The target is an N-acetyltransferase from Bacteroidota, possibly a single domain of the full protein; enzymes of this kind transfer acetyl groups. The binder is a nanobody, a small antibody domain that meets its target mainly through three loops, CDR1, CDR2 and CDR3. Residues are numbered sequentially along each chain shown.

Target: MNKEVILNEAEHRFEIQNPEGIAFVEFNLFRNGIVFTHTEVPPALEGNGLAGALAKHVLEYAKAQNWEVLPLCPYIKGYIDRHDEYKSISSLHREK

Starting nanobody: EVQLVESGGGLVQAGGSLRLSCVASGISGKRDAMAWYRQPPGNERDWVATIINEQTYAADSVKGRFTVSRDNAKNTLYLQMNSLEPEDTATYYCWDLDERIWGQGTLVTVSS

Folding the sequences together gives this model.
Amino acid sequence: MNKEVILNEAEHRFEIQNPEGIAFVEFNLFRNGIVFTHTEVPPALEGNGLAGALAKHVLEYAKAQNWEVLPLCPYIKGYIDRHDEYKSISSLHREK
Amino acid sequence: EVQLVESGGGLVQAGGSLRLSCVASGISGKRDAMAWYRQPPGNERDWVATIINEQTYAADSVKGRFTVSRDNAKNTLYLQMNSLEPEDTATYYCWDLDERIWGQGTLVTVSS
């Protein structure tokens, strides 16, 4: 099973491609940040850790860019809930 | 440098409405991404709504009742709050997602 995350600029999403389908995280960019709007793993690919691999990849990418993250898709938000190292870049986890 | 100033807070009875304003001043570029947050008394600051370009997003707890909008000519962000509930009592802050700055807040108190 392929677990490599690639950027599909034309579709505005990060993808993991396999013969059984494409797992992906859709996004919109703004000047200094990124909105993650939808995460999907095809049923045939479920249970292989692909959503977690996507979440880690996209959050490390945003962190390296020093970007603000608005994690509107439930999976990415939940991932940040469980991984404190990303809370400082998240609009939904921002402390005062 | 950019400064954000909220206004429009006050005391309102449950079921009522308020419109909050957040005026941006200072060196102005495009303000593609702005948000409202709120801090209930004794609690952490919670996300309320965000506008990015022309797309809006809102927390489930306020969806259908609160509407974020803006007037670019006035450099003003708005939050229209309808059907207010006592649980909406909080200090409301605006946030510029690009500049990463907060306003000073405006207090909304909803009485039952």
């Amino acid at each position: 099973m392929n677990k490599e995350v690639i950027l599909n600029e034309a579709e505005h999403r990060f993808e993991i491609q396999n013969p059984e389908g494409i797992a992906f995280v859709e996004f919109n960019l703004f000047r200094n940040g990124i909105v993650f709007t939808h995460t999907e793993v095809p049923p045939a690919l479920e249970g292989n850790g692909l959503a977690g691999a996507l979440a880690k990849h996209v959050l490390e990418y945003a962190k390296a860019q020093n970007w603000e993250v608005l994690p509107l898709c439930p999976y990415i938000k939940g991932y940040i809930d469980r991984h404190d190292e990303y809370k400082s870049i998240s609009s939904l986890h921002r402390e005062k | 440098e950019v400064q954000l100033v909220e206004s429009g807070g006050g005391l309102v009875q449950a079921g009522g409405s308020l419109r909050l304003s957040c005026v941006a001043s200072g060196i102005s570029g495009k303000r593609d991404a702005m948000a409202w947050y709120r801090q209930p008394p004794g609690n952490e600051r919670d996300w309320v709504a965000t506008i990015i370009n022309e797309q809006t997003y809102a927390a489930d707890s306020v969806k259908g009742r609160f509407t974020v909008s803006r007037d670019n000519a006035k450099n003003t962000l708005y939050l229209q709050m309808n059907s207010l509930e006592p649980e909406d009592t909080a200090t409301y802050y605006c946030w510029d997602l690009d500049e990463r700055i907060w306003g000073q807040g405006t207090l909304v108190t909803v009485s039952s």

Structures and outcomes alike are computed, not measured: each change in binding reflects how a structure prediction model rates the variant's interface.

In the starting model, CDR3 does much of the work. Leu97 packs on the target's Phe30, Glu99 forms a salt bridge with its Arg31, and Asp98 hydrogen-bonds to Asn32. From CDR1 and CDR2, Ala33 and Ile52 also pack on Phe30, while Tyr57 lies on Leu72. Trp47, in the framework, covers Leu72 and Leu92. Each trial below starts from the best design so far, the baseline.

Problem 1: Two mutations are made together: serine in place of Lys30 in CDR1, and glutamate in place of Trp95 in CDR3. Lys30 only grazes the target's Arg31, while Trp95 packs on its Arg94. Had the designers chosen this pair, would the binder be predicted to hold the target more firmly?

Solution 1: Yes, more firmly, by prediction, and both mutations join the baseline. Ser30 still only grazes Arg31, and Glu95 sits near the target's Glu68, a like charge. Elsewhere, Tyr57 gains packing on Thr37 and Asp98 gains packing on Phe30 but loses a backbone hydrogen bond to Asn32. These contacts don't clearly explain the gain.

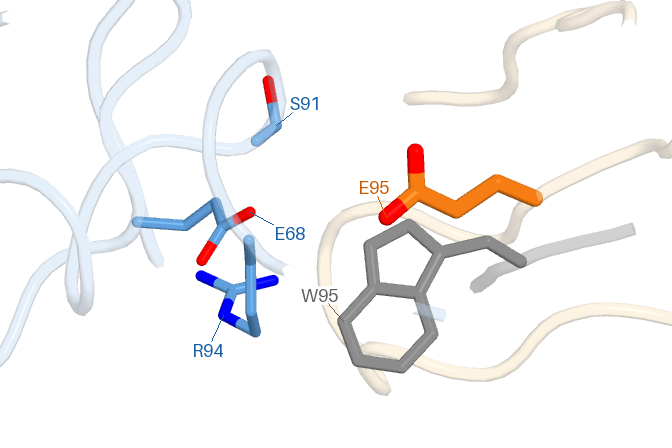
Glutamate in place of Trp95, near the target's Glu68, Ser91 and Arg94; the old side chain is gray, the new one orange and the target's residues blue. In every panel, a dashed line is a polar contact in that particular model; a bond that most other predictions lack is treated as absent in the text.

Problem 2: Now arginine replaces Tyr57 in CDR2, methionine replaces Glu95 and phenylalanine replaces Asp98. Tyr57 hydrogen-bonds to the target's Asn28 and packs on Thr37 and Leu72. Glu95 lies near Glu68. Asp98 packs on Phe30, Arg31 and Asn32, and its side chain hydrogen-bonds to Asn32's backbone. Does the triple variant outperform the baseline in predicted binding?

Solution 2: No, it is predicted to underperform by a wide margin, so the baseline stays. The model cannot place the variant with confidence, leaving no new contacts to read. Phenylalanine cannot make Asp98's side-chain hydrogen bond, which may be part of the loss, though three changes came at once.

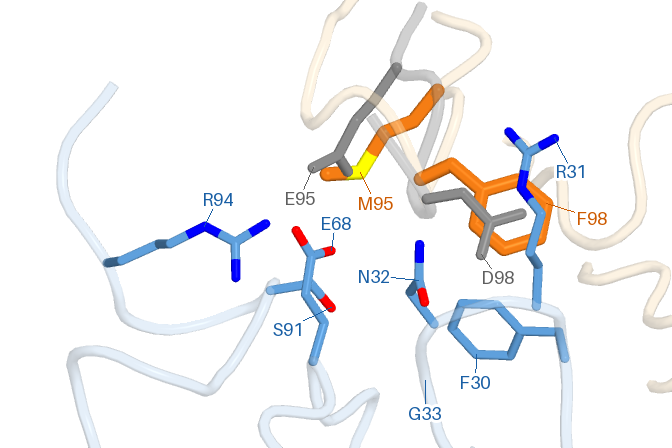
Phenylalanine in place of Asp98 and methionine in place of Glu95, with the target's Phe30, Arg31, Asn32, Gly33, Glu68, Ser91 and Arg94.

Problem 3: Take histidine in place of Tyr57 with alanine in place of Leu97. Tyr57 bonds to Asn28 and packs on Thr37 and Leu72; Leu97 packs on Phe30. Give a verdict on the predicted binding: tighter, looser or the same?

Solution 3: Looser, by prediction, and the baseline stays. His57 keeps only Leu72, while Ala97 touches Phe30 and Leu70. The binder's Asp32 and Arg45 gain hydrogen bonds to the backbone of the target's Arg31 and Leu92, but Thr50 loses Leu70 and Ile52 loses Phe30. Alanine's small side chain probably covers less of the target's nonpolar surface than leucine does.

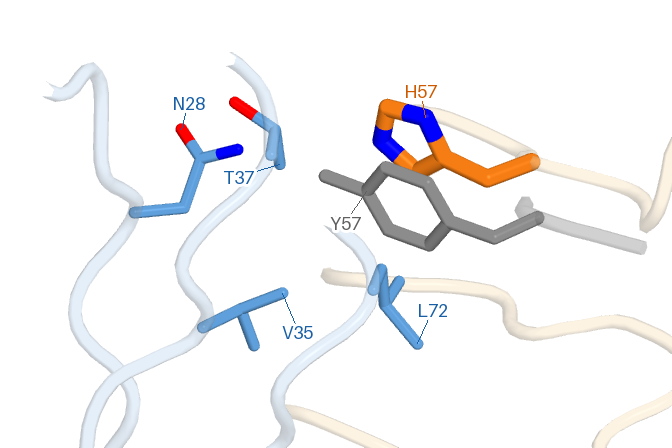
Histidine in place of Tyr57, with the target's Asn28, Val35, Thr37 and Leu72.

Problem 4: Threonine replaces Asp32 in CDR1, leucine replaces Tyr57 and isoleucine replaces Leu97. Asp32 only grazes the target's Arg31, Tyr57 holds Asn28, Thr37 and Leu72, and Leu97 sits on Phe30. Would these mutations be expected to help or hurt the interaction with the target?

Solution 4: Hurt, and badly, according to the prediction. The baseline is unchanged. No reliable placement emerges, so the loss can't be traced to one residue. One possible factor is that leucine has no polar group to replace Tyr57's hydrogen bond to Asn28.

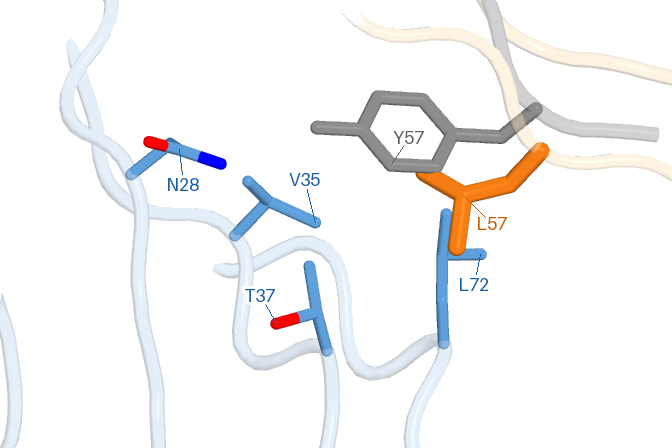
Leucine in place of Tyr57, with the target's Asn28, Val35, Thr37 and Leu72.

Problem 5: The next pair is aspartate in place of Ser30 and phenylalanine in place of Ile52. Ser30 scarcely meets the target's Arg31; Ile52, in CDR2, packs on Phe30 and Val35. Is it true, as my colleague thinks, that this variant is predicted to bind more poorly than the baseline?

Solution 5: Yes, your colleague's view matches the prediction, and the drop is large. The baseline is kept. The variant's position on the target is too uncertain to yield contacts. Phenylalanine is bulkier than isoleucine and may be too large for this spot, but Ser30 changed as well.

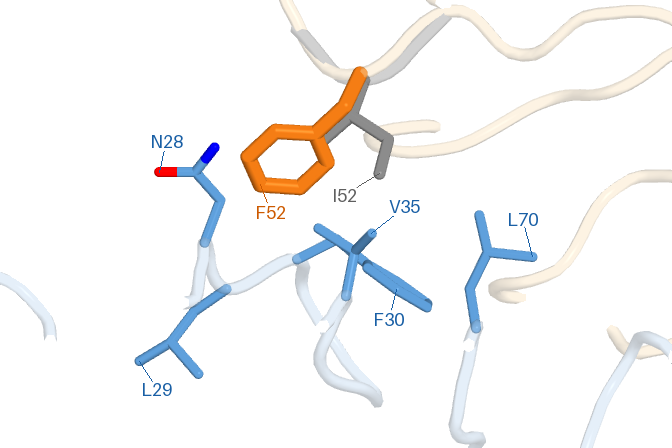
Phenylalanine in place of Ile52, the variant laid onto the earlier design's pose, with the target's Asn28, Leu29, Phe30, Val35 and Leu70.

Problem 6: Glutamate replaces Ala33 in CDR1, tyrosine replaces Ile52 and leucine replaces Asp98. Ala33 packs on Phe30, Ile52 on Phe30 and Val35, and Asp98 on Phe30, Arg31 and Asn32, with its side chain bonding to Asn32's backbone. Does this set improve predicted binding to the target?

Solution 6: No, it is predicted to make binding much worse, and nothing is carried forward. The model again settles on no dependable arrangement. A charged glutamate is a poor match for nonpolar Phe30, a likely contributor among the three changes.

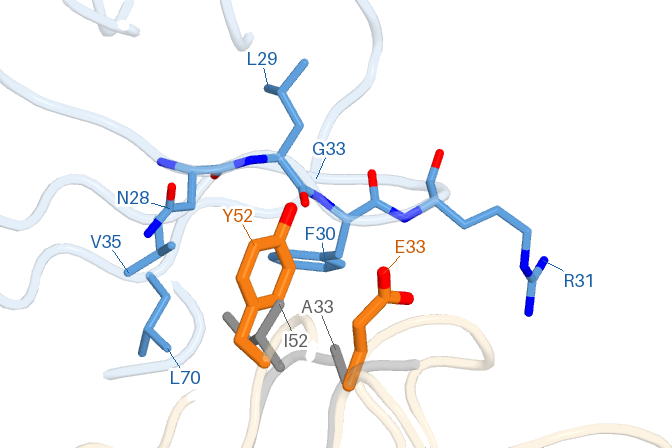
Tyrosine in place of Ile52 and glutamate in place of Ala33, the variant laid onto the earlier design's pose, with the target's Asn28, Leu29, Phe30, Arg31, Gly33, Val35 and Leu70.

Problem 7: Leucine replaces Asp32, phenylalanine replaces Leu97 and tyrosine replaces Glu99. Asp32 just brushes the target's Arg31, Leu97 packs on Phe30, and Glu99 forms a salt bridge with Arg31. Had the designers chosen this trio, would the binder be expected to grip the target more firmly?

Solution 7: No, far less firmly, the model predicts. The baseline stands. The variant's contacts can't be read with confidence, but tyrosine has no negative charge with which to replace Glu99's salt bridge. That may well matter here, although the other two mutations could also contribute.

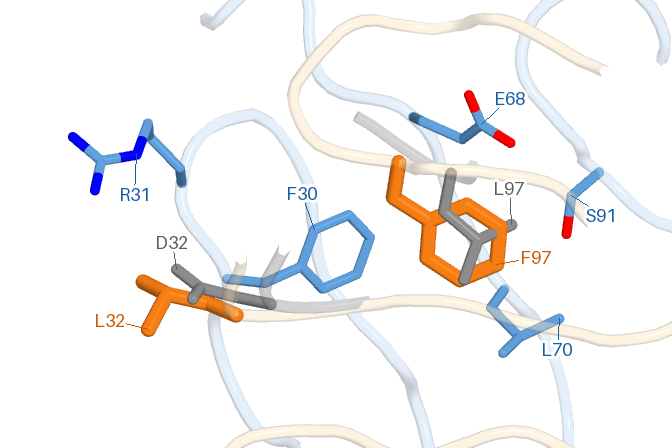
Phenylalanine in place of Leu97 and leucine in place of Asp32, with the target's Phe30, Arg31, Glu68, Leu70 and Ser91.

Problem 8: Phenylalanine again replaces Leu97, now with asparagine in place of Asp32 and threonine in place of Asp98. Leu97 packs on Phe30; Asp32 has only a marginal contact with Arg31; Asp98 packs on Phe30, Arg31 and Asn32 and bonds to Asn32's backbone. Does this variant outperform the baseline in modelled binding?

Solution 8: No, it is predicted to underperform, so the baseline remains. Phe97 reaches Phe30, Leu70 and Ser91, but Asn32 of the binder has no steady contact, and Thr98 packs only on Arg31. Losing Asp98's hydrogen bond and wider packing may outweigh what Phe97 gains.

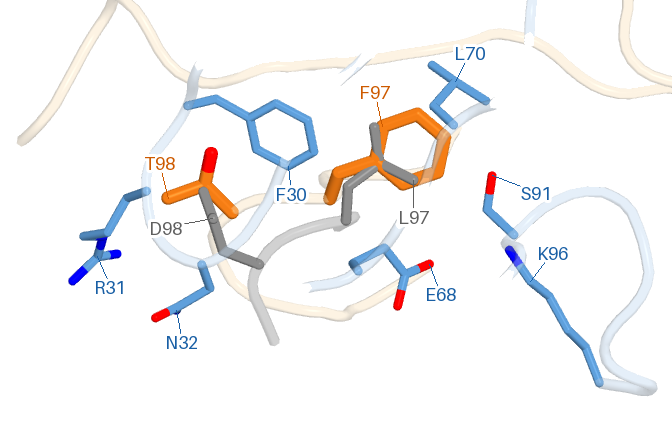
Threonine in place of Asp98 and phenylalanine in place of Leu97, with the target's Phe30, Arg31, Asn32, Glu68, Leu70, Ser91 and Lys96.

Problem 9: Isoleucine replaces Ala33, and tryptophan returns in place of Glu95. Ala33 packs on Phe30, while Glu95 lies near the target's like-charged Glu68. Give a verdict on the expected binding: tighter, looser or the same?

Solution 9: Looser, by a large predicted margin, and the baseline is untouched. No trustworthy pose shows where either side chain goes. Isoleucine is much larger than alanine and may crowd this spot, but the pairing leaves that unproven.

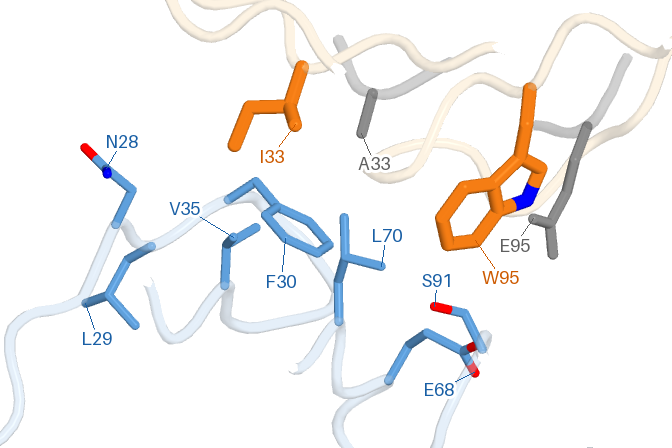
Tryptophan in place of Glu95 and isoleucine in place of Ala33, with the target's Asn28, Leu29, Phe30, Val35, Glu68, Leu70 and Ser91.

Problem 10: Methionine replaces Gly29 in CDR1, serine replaces Asp98 and aspartate replaces Glu99. Gly29 has no steady contact with the target. Asp98 packs on Phe30, Arg31 and Asn32 and bonds to Asn32's backbone, and Glu99 forms a salt bridge with Arg31. Would this trio be predicted to help or hurt the interaction?

Solution 10: Help, according to the prediction, and all three mutations enter the baseline. Asp99 keeps the salt bridge with Arg31, as its negative charge would suggest. Ser98 packs on Arg31, its side chain bonds to that residue's backbone, and its own backbone bonds to Asn32. Met29 still has no steady contact. Elsewhere, Glu95 gains a salt bridge with Lys96, Leu97 gains Leu70, and the binder's Arg31 pairs backbone to backbone with the target's Arg31.

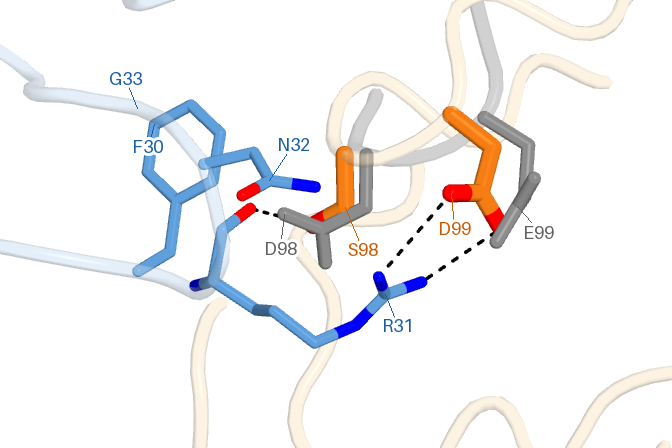
Serine in place of Asp98 and aspartate in place of Glu99, with the target's Phe30, Arg31, Asn32 and Gly33.

Problem 11: Leucine replaces Asp32 and threonine replaces Glu95. In the current baseline, Asp32 forms a salt bridge with the target's Arg31, and Glu95 forms salt bridges with Arg94 and Lys96 despite lying near Glu68. Is it true, as my colleague thinks, that this variant is predicted to bind more poorly than the baseline?

Solution 11: Yes, the prediction agrees with your colleague, and the loss is large. The baseline carries on unchanged. The model finds no convincing fit. Both mutations remove a negative charge facing basic target residues, which probably weakens the attraction; their separate shares are unknown.

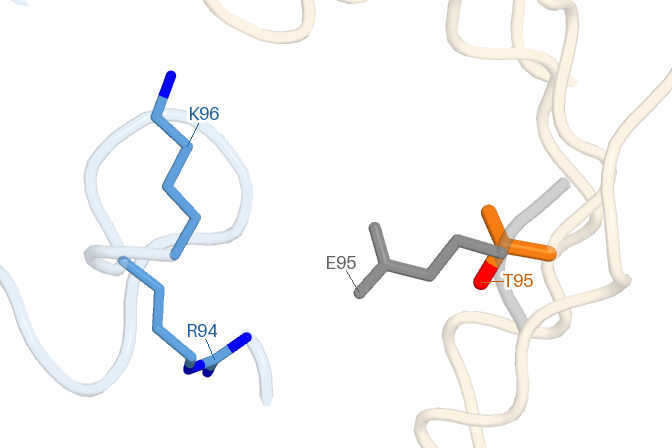
Threonine in place of Glu95, with the target's Arg94 and Lys96.

Problem 12: Serine replaces Tyr57, tryptophan replaces Leu97 and aspartate replaces Arg100 in CDR3. Tyr57 bonds to Asn28 and packs on Thr37 and Leu72. Leu97 packs on Phe30, Leu70 and Ser91. Arg100 forms a salt bridge with Glu68 but sits near like-charged Arg94. Does the trio improve predicted binding?

Solution 12: Yes, by prediction, and the baseline takes on all three. The binder shifts on the target. Trp97 now packs on Asn32, Gly33, Ile34, Val35, Glu68, Leu70 and Ser91, with hydrogen bonds to Asn32 and Ser91. Ser57 and Asp100 make only slight contact. Asp32's salt bridge and Ala33's packing are lost, while Thr50 gains Leu72 and Gln55 bonds to Thr37's backbone. Tryptophan's large aromatic surface plausibly helps offset the losses.

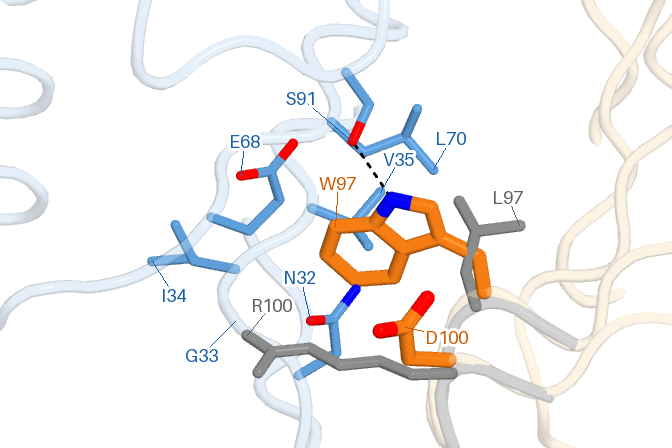
Tryptophan in place of Leu97 and aspartate in place of Arg100, the old binder laid onto the new pose, with the target's Asn32, Gly33, Ile34, Val35, Glu68, Leu70 and Ser91.

Problem 13: Lysine replaces both Ser98 and Asp99, and asparagine replaces Asp100. Ser98 packs on Phe30 and pairs backbone to backbone with Asn32; Asp99 holds Arg31 in a salt bridge; Asp100 lightly touches Asn32. Had the designers chosen these mutations, would the binder be predicted to hold on more firmly?

Solution 13: No, much less firmly, by prediction, and the baseline stays. Its placement on the target is unresolved. Lysine at 99 puts a positive charge where a negative one had faced Arg31, so repulsion is a likely factor.

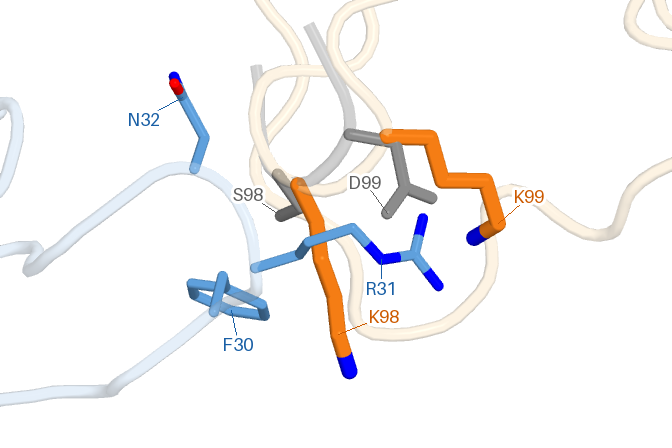
Lysine in place of Ser98 and of Asp99, the variant laid onto the earlier design's pose, with the target's Phe30, Arg31 and Asn32.

Problem 14: Phenylalanine replaces the binder's Arg31 in CDR1, valine replaces Ser57 and serine replaces Trp97. Arg31 and Ser57 barely meet Phe30 and Leu72, respectively. Trp97 spans Asn32 to Val35, Glu68, Leu70 and Ser91. Does this variant outperform the baseline in predicted binding?

Solution 14: No, the two are predicted to perform about alike, so the baseline is retained. The binder adopts a different pose: Val57 packs on Asn28 and Val35, Ser97 only skims Leu72 and Leu92, and Phe31 has no steady contact. These contacts don't explain how the loss of Trp97 is offset.

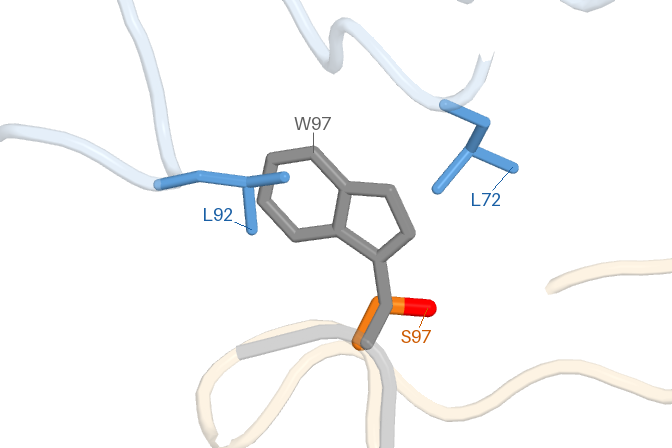
Serine in place of Trp97, the old binder laid onto the new pose, with the target's Leu72 and Leu92.

Problem 15: Valine replaces both Ala33 and Ser98. Ala33 lightly touches Phe30, Val35 and Leu70; Ser98 packs on Phe30 and shares a backbone hydrogen bond with Asn32. Give a verdict on the modelled binding: tighter, looser or the same?

Solution 15: Tighter, the model predicts, and both valines join the baseline. Val33 packs on Phe30, and Val98 on Phe30, Arg31 and Asn32. Trp47 and Ser57 gain packing on Leu72, while Gln55 loses Thr37. Valine's larger nonpolar side chain probably suits Phe30 better than alanine or serine does.

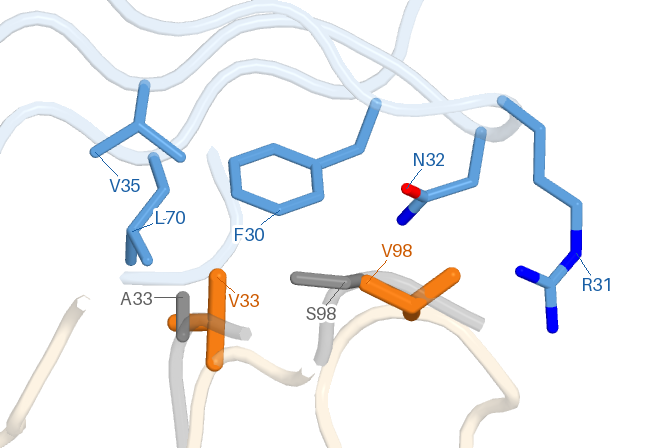
Valine in place of Ser98 and of Ala33, with the target's Phe30, Arg31, Asn32, Val35 and Leu70.

Problem 16: Asparagine replaces Val33 and valine replaces Thr50 in CDR2. Val33 packs on Phe30, and Thr50 on Leu72. Would this pair be expected to help or hurt the interaction with the target?

Solution 16: Hurt, with a large predicted loss, and the baseline is kept. The variant has no clear pose. Polar asparagine is probably a poor partner for Phe30, though the change at Thr50 may also contribute.

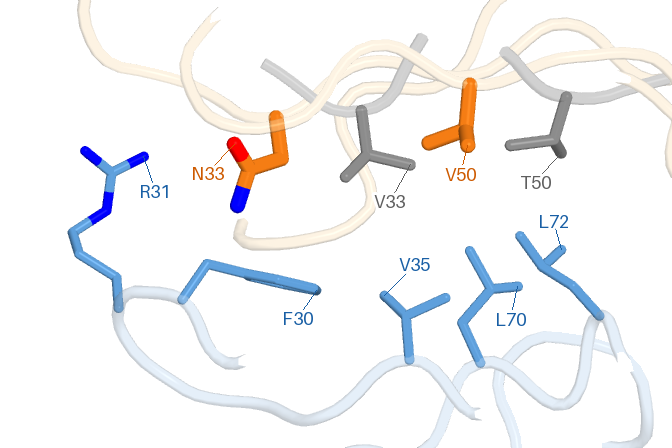
Asparagine in place of Val33 and valine in place of Thr50, with the target's Phe30, Arg31, Val35, Leu70 and Leu72.

The best design overall is the one from trial 15, predicted to bind far better than the starting nanobody.

Final nanobody: EVQLVESGGGLVQAGGSLRLSCVASGISMSRDVMAWYRQPPGNERDWVATIINEQTSAADSVKGRFTVSRDNAKNTLYLQMNSLEPEDTATYYCEDWVDDIWGQGTLVTVSS

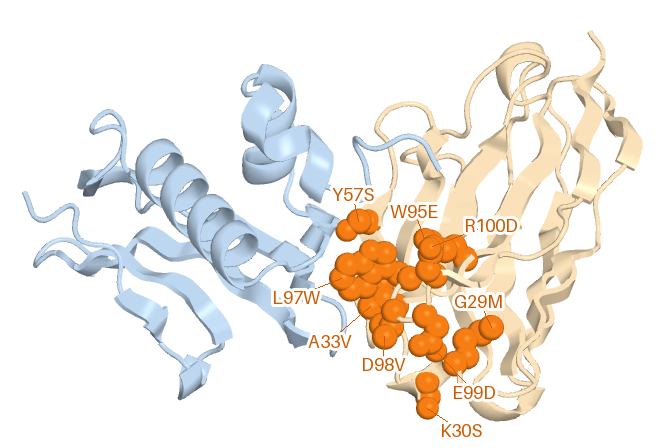
The whole final complex, with the target pale blue, the binder pale orange and the side chains that differ from the start shown as orange spheres.

What does this target want from a binder? The predictions favor a nonpolar center with acidic contacts around it. Every trial combined mutations, so these lessons are tentative. At 97, a large aromatic tryptophan gives the broadest contact, though serine scores about the same in another pose. At 33, valine suits Phe30; glutamate, asparagine and isoleucine all appear in losing sets. Ile52 is best kept, since both larger aromatic replacements accompany large losses. At 99, an acid should face Arg31: glutamate and aspartate both serve, while tyrosine and lysine appear in failures. Glu95 can pair with Lys96, and its replacements all fare poorly in combination. Position 98 is more forgiving, with aspartate, serine and valine all found in successful baselines. Position 57 depends on the pose: tyrosine serves early, serine later. Above all, the predictions advise against placing positive charge opposite Arg31, or charged or polar side chains against Phe30.